The target is ribosome-binding factor A.

Target sequence: MPSKQYRVDRLAQEIQKDVDEILLKRVRDPRVQNVTITGVDVTGDLQQATIYYSILSDLASDAEKAQAGLDKATGLIRSELGARLNIFKTPEIKFVRDPSVAYGSRIDQLINDLHKKEK

Starting minibinder sequence: GLEEADLEGLKDILREIAANFREDGDDLSTDAAEQILSLADQVRSPEDFEAFKAEANRIQAALEGQVDEADFIFFTFMTQRRFYDVDQKIAARQ

The predicted pose of the binder on its target:
């Protein structure tokens, strides 16, 4: 098990470095210019990668724009990753906003909702 | 050109990969990684590196269907990434 987890973690680190560079140098969509990659999870078969990101803005519209821009750029980013690797099996990728931010906000909302529901 | 230091990342990852596969008892992948590492020690020029990559690719391709598919994906991803890195360093000196 440690050997297999090592490979998953090591590949995730490599993908993060490559995606960071591709976003900086190859993706021109203004909606993704303030995106920071916060982590990558790779499936055990190494064929799927979930790429987590954050943005500095608090605006919901900026979050929606970032997600839309990353979704549109997914094909380009995967293609750039594959070109660097000269292999047929480039992982499928998807972008997901960092759940730690969403989790914290949901907990705060639940606490507020409980206080509003007095008996 | 090509400097000895340009190959350190590639050699380091091959040692890491070989040790990791050896821990699993995957002798085919271990032997392939060690063979490629040995060939990397003989590279002195960009022309040597092109020949090296061709042979390394042949060695890795022989593993397809003979080892676990995820392990094959890992091995090729990690080594091809390092081939790309060395190519970038060679290009920067042209």
């Amino acid at each position: 098990m440690p050997s297999k987890q090592y490979r998953v973690d090591r590949l995730a680190q490599e993908i993060q470095k490559d995606v960071d560079e591709i976003l900086l140098k190859r993706v021109r969509d203004p909606r993704v210019q303030n995106v920071t990659i916060t982590g990558v999870d790779v499936t055990g078969d190494l064929q799927q990668a979930t790429i987590y990101y954050s943005i500095l803005s608090d605006l919901a519209s900026d979050a929606e724009k970032a997600q839309a821009g990353l979704d549109k750029a997914t094909g380009l980013i995967r293609s750039e990753l594959g070109a660097r690797l000269n292999i047929f099996k480039t992982p499928e990728i998807k972008f997901v906003r960092d759940p730690s931010v969403a989790y914290g906000s949901r907990i705060d909302q639940l606490i507020n909702d409980l206080h509003k529901k007095e008996k | 050109g090509l400097e000895e230091a340009d190959l350190e990342g590639l050699k380091d990852i091959l040692r890491e990969i070989a040790a990791n596969f050896r821990e699993d008892g995957d002798d085919l992948s271990t032997d392939a990684a060690e063979q490629i590492l040995s060939l990397a020690d003989q590279v002195r020029s960009p022309e040597d590196f092109e020949a090296f990559k061709a042979e390394a690719n042949r060695i890795q391709a022989a593993l397809e269907g003979q080892v676990d598919e995820a392990d094959f994906i890992f091995f090729t991803f990690m080594t091809q990434r390092r081939f790309y890195d060395v190519d970038q360093k060679i290009a920067a000196r042209q």

Every structure and outcome here is a computed prediction, and nothing was measured.

The first step is Glu69Tyr, in binder helix 4, where the glutamate forms a salt bridge with target Lys89. The variant ranks lower than the starting design, which remains the running best. Tyrosine only grazes target Gln47 and Lys89, probably a poor exchange for a charge pair.

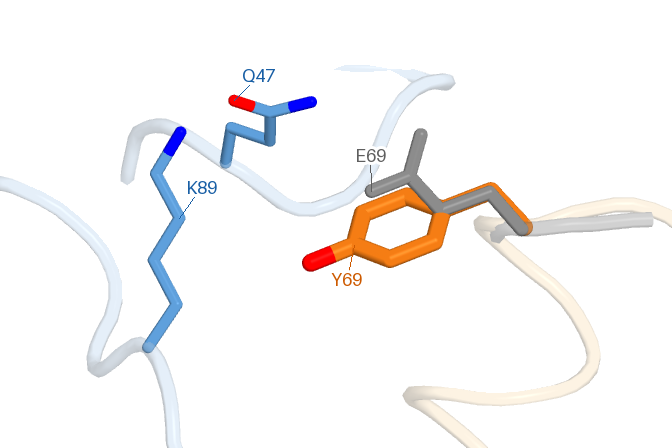
Glu69Tyr near target Gln47 and Lys89, with the old side chain gray, the new one orange and target residues blue. Each close-up shows one of several predicted models, with close polar atoms joined by dashes; the text follows the consensus of the predictions, so the two can differ.

Next come Ala61Ser in helix 3 and Val67Ile in a loop, neither at a steady contact, with Tyr84Trp in helix 4, where tyrosine lies against target Arg84. This design ranks higher, and all three mutations carry forward. Tryptophan keeps the arginine contact, and its broader ring may cover that side chain better, though the step cannot separate the three effects.

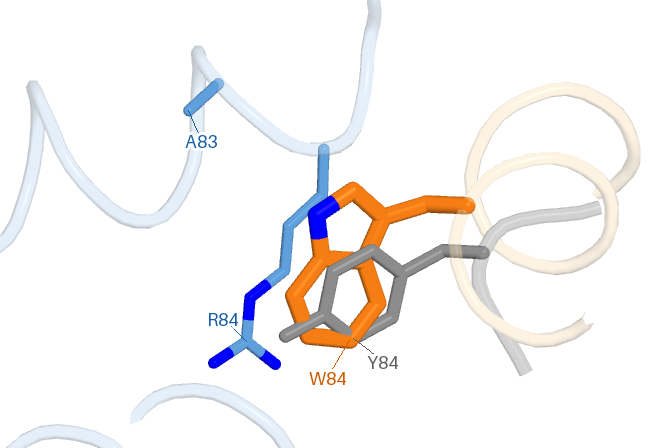
Tyr84Trp beside target Ala83 and Arg84.

Gln80Leu replaces a helix 4 glutamine resting on target Leu85 and Phe88. It ranks far lower than the running best. Leucine meets target Ile87 and Phe88 but leaves Leu85, so its branched shape may fit this spot poorly.

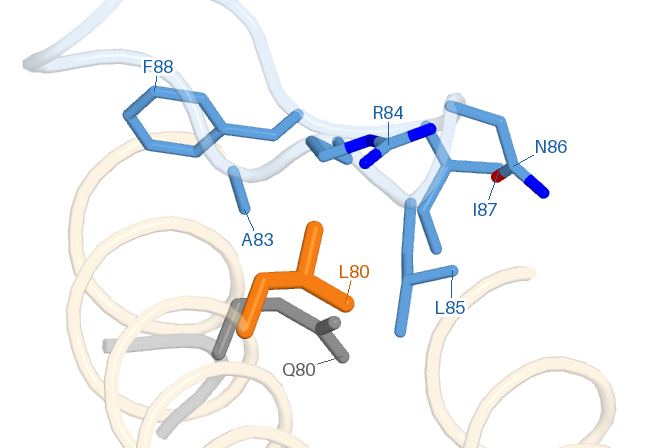
Gln80Leu along target residues Ala83 to Phe88.

Asn20Trp and Asp24Thr in helix 1 accompany Asp68Trp in a loop. The asparagine touches target Tyr6 and hydrogen-bonds to Arg7; binder Asp24 bonds with target Ser3 and Arg7, while Asp68 skims target Lys4. Together they rank much lower. Trp20 lies against target Pro2, Tyr6 and Arg7, but the other two make no lasting contact. Added bulk apparently cannot replace the polar bonds.

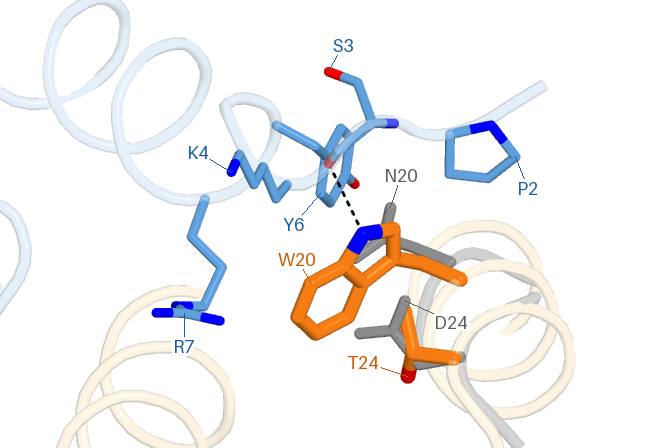
Asn20Trp and Asp24Thr near target Ser3, Tyr6 and Arg7.

The following step combines Glu23Ser in helix 1 with Ala70His and Arg82Trp in helix 4. On the target, the glutamate brushes Ser3, the alanine nestles against Asp45 and Leu46, and the arginine pairs with Glu14 near the like-charged Arg10. The result ranks far lower. Histidine shifts to target Gly44 and Asp45, and tryptophan hardly reaches Glu14. Crowding at position 70 and the lost charge pair could both contribute.

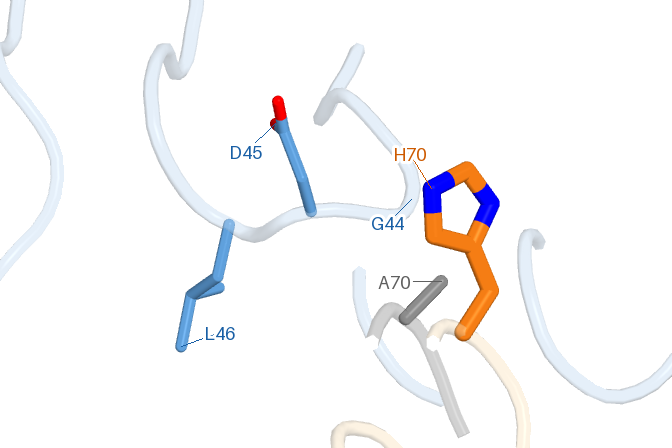
Ala70His beside target Gly44, Asp45 and Leu46.

Asp24Ala, Phe72Arg and Arg81His alter, respectively, bonds to target Ser3 and Arg7, a helix 4 contact with target Phe88, and salt bridges to target Asp18 and Glu21. This combination ranks lower. Histidine hydrogen-bonds to Asp18, but the old residues' salt bridges and the Phe88 contact vanish, which plausibly explains the drop.

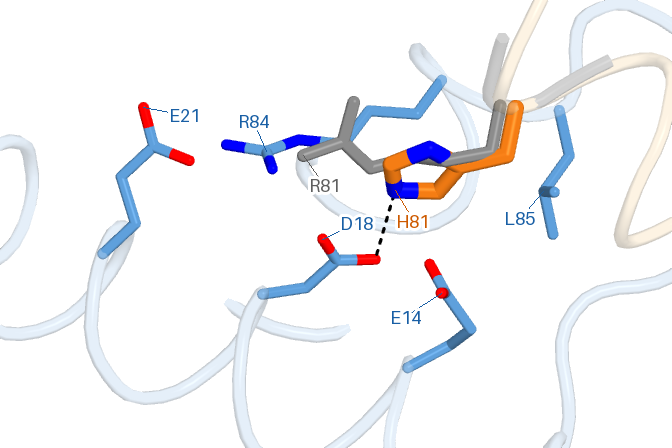
Arg81His among target Asp18, Glu21 and Arg84.

Leu2Ile changes a loop residue with no steady contact, Asn57Gln a helix 3 residue grazing target Asn86 and Phe88, and Trp84Phe the ring on target Arg84. The variant ranks below the running best. Phenylalanine still meets the arginine, perhaps less effectively with its smaller ring, although the other mutations may matter.

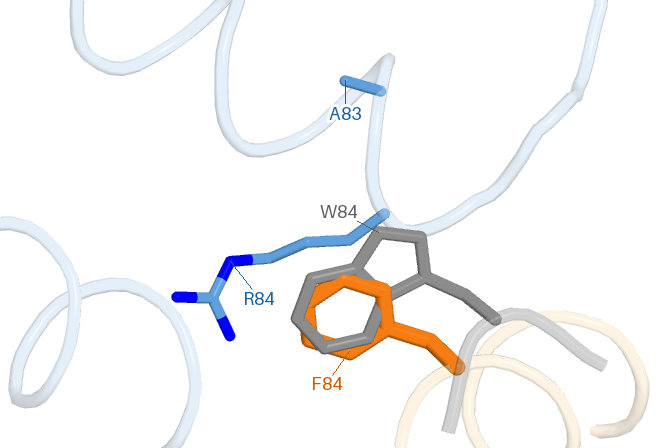
Trp84Phe beside target Ala83 and Arg84.

Phe77Tyr and Arg81Met lie a turn apart in helix 4. The phenylalanine sits among target Leu11, Glu14, Ile15, Leu81, Leu85 and Pro91; the arginine pairs with target Asp18 and Glu21 but lies close to target Arg84. The pair ranks higher and joins the running best. Tyrosine retains most of the packing and adds a hydrogen bond to Asp18, while methionine rests on target Asp18, Arg84 and Leu85. The new bond, relief of charge repulsion, or both may outweigh the lost salt bridges.

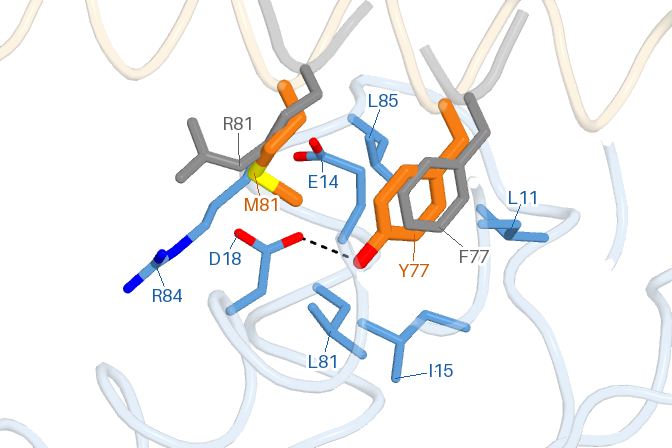
Phe77Tyr and Arg81Met among target Leu11, Ile15, Asp18, Arg84 and Leu85.

In helix 1, Ile13Met changes a residue that skims target Arg10, and Glu16Asp shortens one bonded to target Tyr6 and Arg10. The ranking hardly moves, and neither is kept. Methionine has no steady partner and aspartate only brushes Tyr6, so the lost bonds seem to count for little.

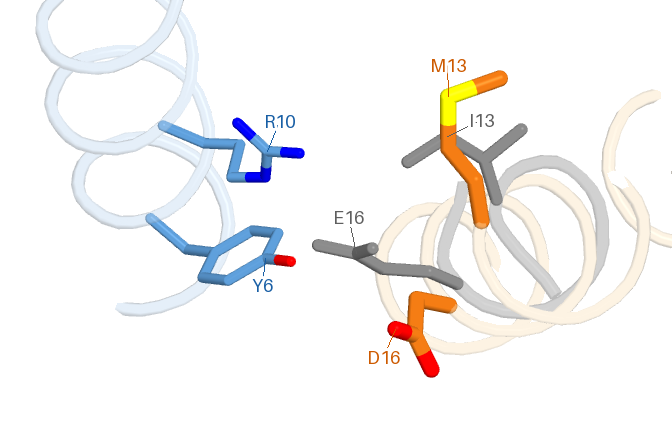
Glu16Asp and Ile13Met near target Tyr6 and Arg10.

Gln60Arg in helix 3 and Ile73Met in helix 4 replace a faint contact with target Ile87 and a firmer one with target Gln47. The design ranks about level with the running best, which stays. Arginine finds no regular partner and methionine moves to target Lys89, possibly an even trade.

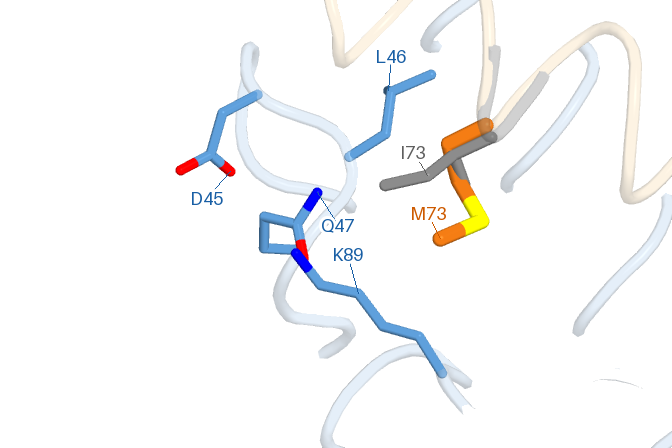
Ile73Met near target Gln47 and Lys89.

Phe21Gly removes a helix 1 ring from target Arg7, Ile73Gln changes the neighbor of target Gln47, and Tyr77Phe deletes the hydroxyl bonded to target Asp18. A much lower ranking follows. Glycine loses contact, glutamine makes little, and phenylalanine stays in place without reaching Asp18. Any of these could hurt, and glycine may also loosen the helix.

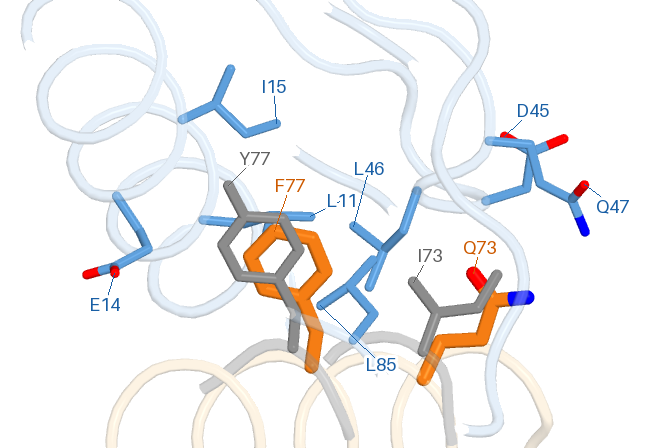
Tyr77Phe and Ile73Gln with target Leu11, Glu14, Leu46, Gln47 and Leu85.

Trp84Met, on its own, replaces the ring that now touches target Glu21 and Arg84. It ranks far lower. Methionine retains only the arginine contact, suggesting that a flexible chain cannot stand in for a broad aromatic face.

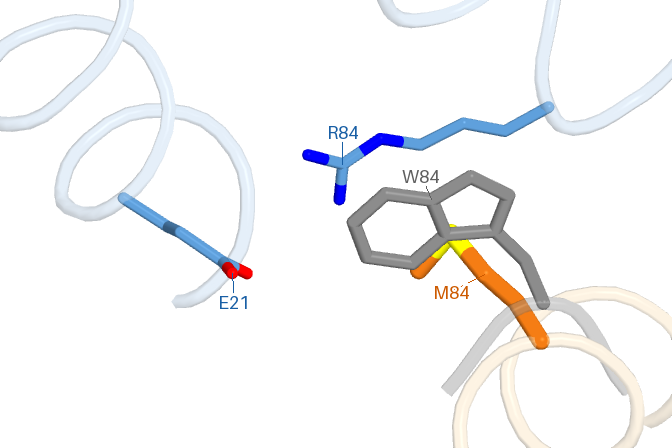
Trp84Met beside target Glu21 and Arg84.

Phe21His, Ala70Lys and Phe74Ala come together. Both phenylalanines lean on target Arg7, Phe74 also on target Arg10, and the alanine on target Asp45 and Leu46. This variant ranks far below the running best. It cannot be placed reliably on the target, so its contacts are unknown; losing both phenyl rings and lengthening position 70 are plausible causes.

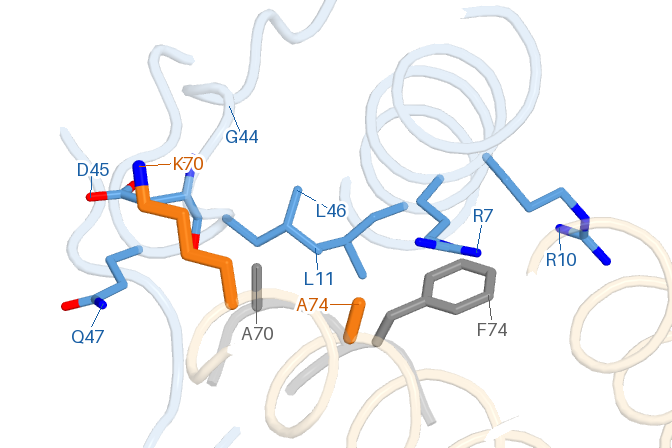
Phe74Ala and Ala70Lys laid onto the earlier design's pose, near target Arg7, Arg10, Asp45 and Leu46.

Glu23Phe and Gln80Phe change a residue grazing target Ser3 and one resting on target Leu85. The ranking is essentially unchanged, and neither carries forward. Phe23 remains peripheral, while Phe80 touches target Leu85, Asn86 and Ile87. Unlike leucine earlier, it preserves the Leu85 contact, which may be why it is tolerated.

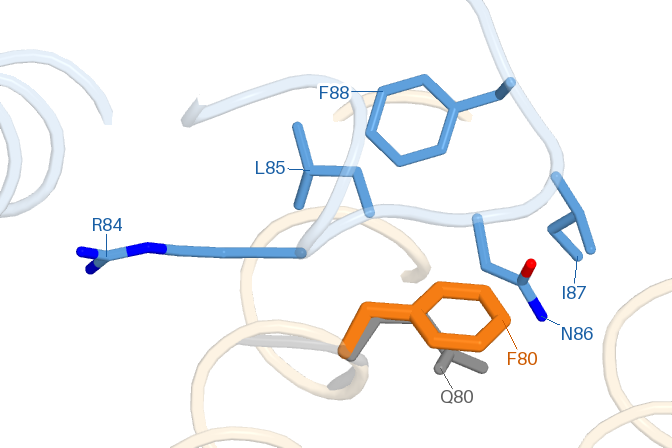
Gln80Phe along target residues Arg84 to Phe88.

Thr76Phe and Trp84Gln act on helix 4, where threonine touches target Ile87 and tryptophan touches target Glu21 and Arg84. The pair ranks much lower. Phenylalanine reaches target Leu85 and Lys89, but glutamine only skims target Gly82 through Arg84. That fits a preference for a ring at binder position 84, though bulk at 76 may also cost something.

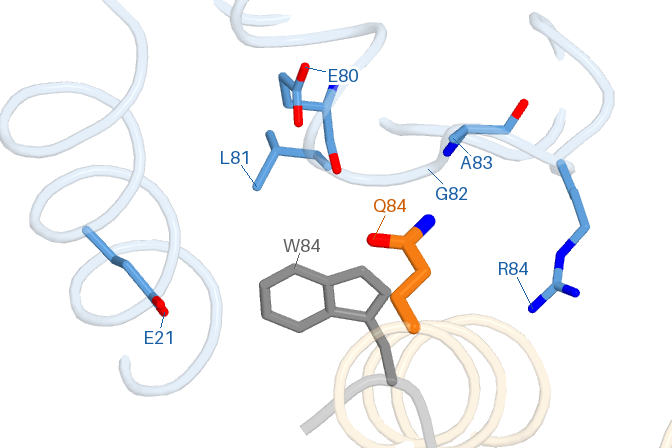
Trp84Gln near target Glu21, Gly82, Ala83 and Arg84.

Gln35Glu adds a negative charge in helix 2, at a site without steady target contact. It ranks higher and becomes the running best. The glutamate likewise has no partner. Elsewhere, binder Phe72 and Gln80 gain contact with target Phe88, and binder Ile73 with target Leu46, while binder Asn20 loses some contacts. The effect is presumably indirect, and the contacts do not show its cause.

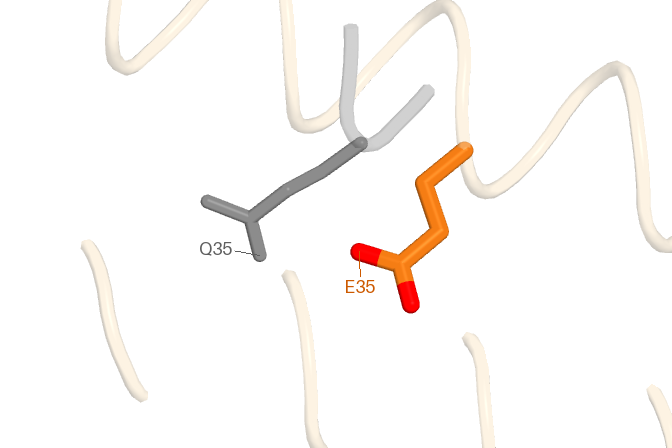
Gln35Glu, with the old binder laid onto the new pose and no target residue close enough to draw.

Trp84Arg exchanges the ring lying on target Arg84 for a positive side chain. The design ranks far lower. The new arginine forms a salt bridge with target Glu21 but no longer rests on the target's arginine, so lost aromatic packing, perhaps with charge repulsion, is the likely cost.

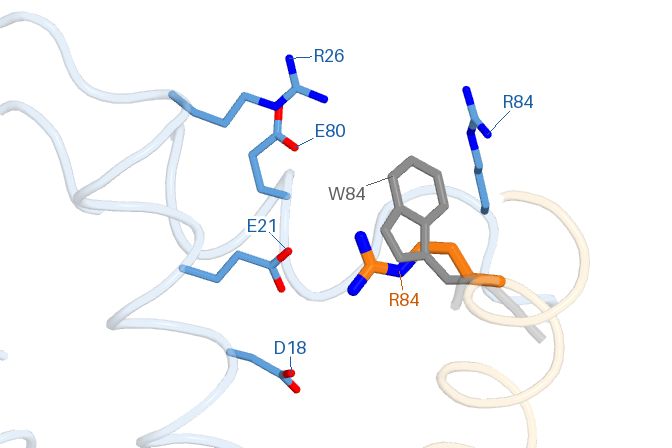
Trp84Arg near target Asp18, Glu21 and Arg84.

The best design overall carries Gln35Glu, Ala61Ser, Val67Ile, Phe77Tyr, Arg81Met and Tyr84Trp. It ranks far higher than the start, and its interface is predicted with confidence.

Final sequence: GLEEADLEGLKDILREIAANFREDGDDLSTDAAEEILSLADQVRSPEDFEAFKAEANRIQSALEGQIDEADFIFFTYMTQMRFWDVDQKIAARQ

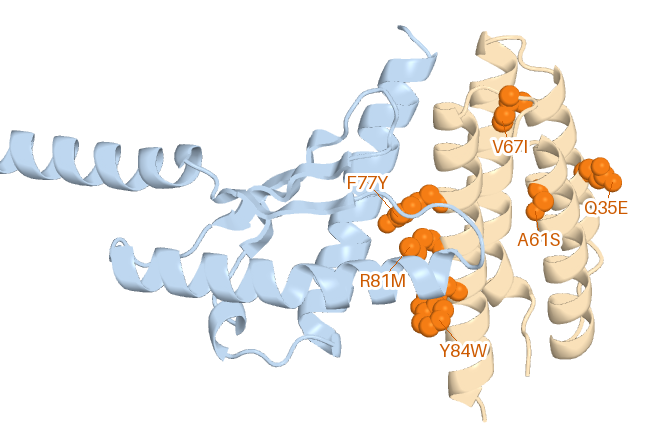
The final complex, with the target pale blue, the binder pale orange and the changed side chains as orange spheres.

The predictions favor an interface carried by binder helix 4. The clearest preference is for a broad aromatic at position 84, against target Arg84: tryptophan does far better than methionine or arginine. Tyr77 and Met81 are favored as a pair, covering the target's hydrophobic patch around Leu11, Ile15 and Leu85 while bonding to its Asp18. Position 80 appears to need a side chain that reaches target Leu85, and position 69 an acid facing target Lys89. Away from the interface, glutamate is favored at 35 for unclear reasons.

Less certainly, because they were changed in groups, the predictions favor a small residue at binder position 70, phenylalanines at 21 and 74 against target Arg7, and polar partners for that arginine at 20 and 24. The changes to avoid are shrinking the ring at 84, placing leucine at 80, enlarging position 70, and stripping target Arg7 or Lys89 of their partners.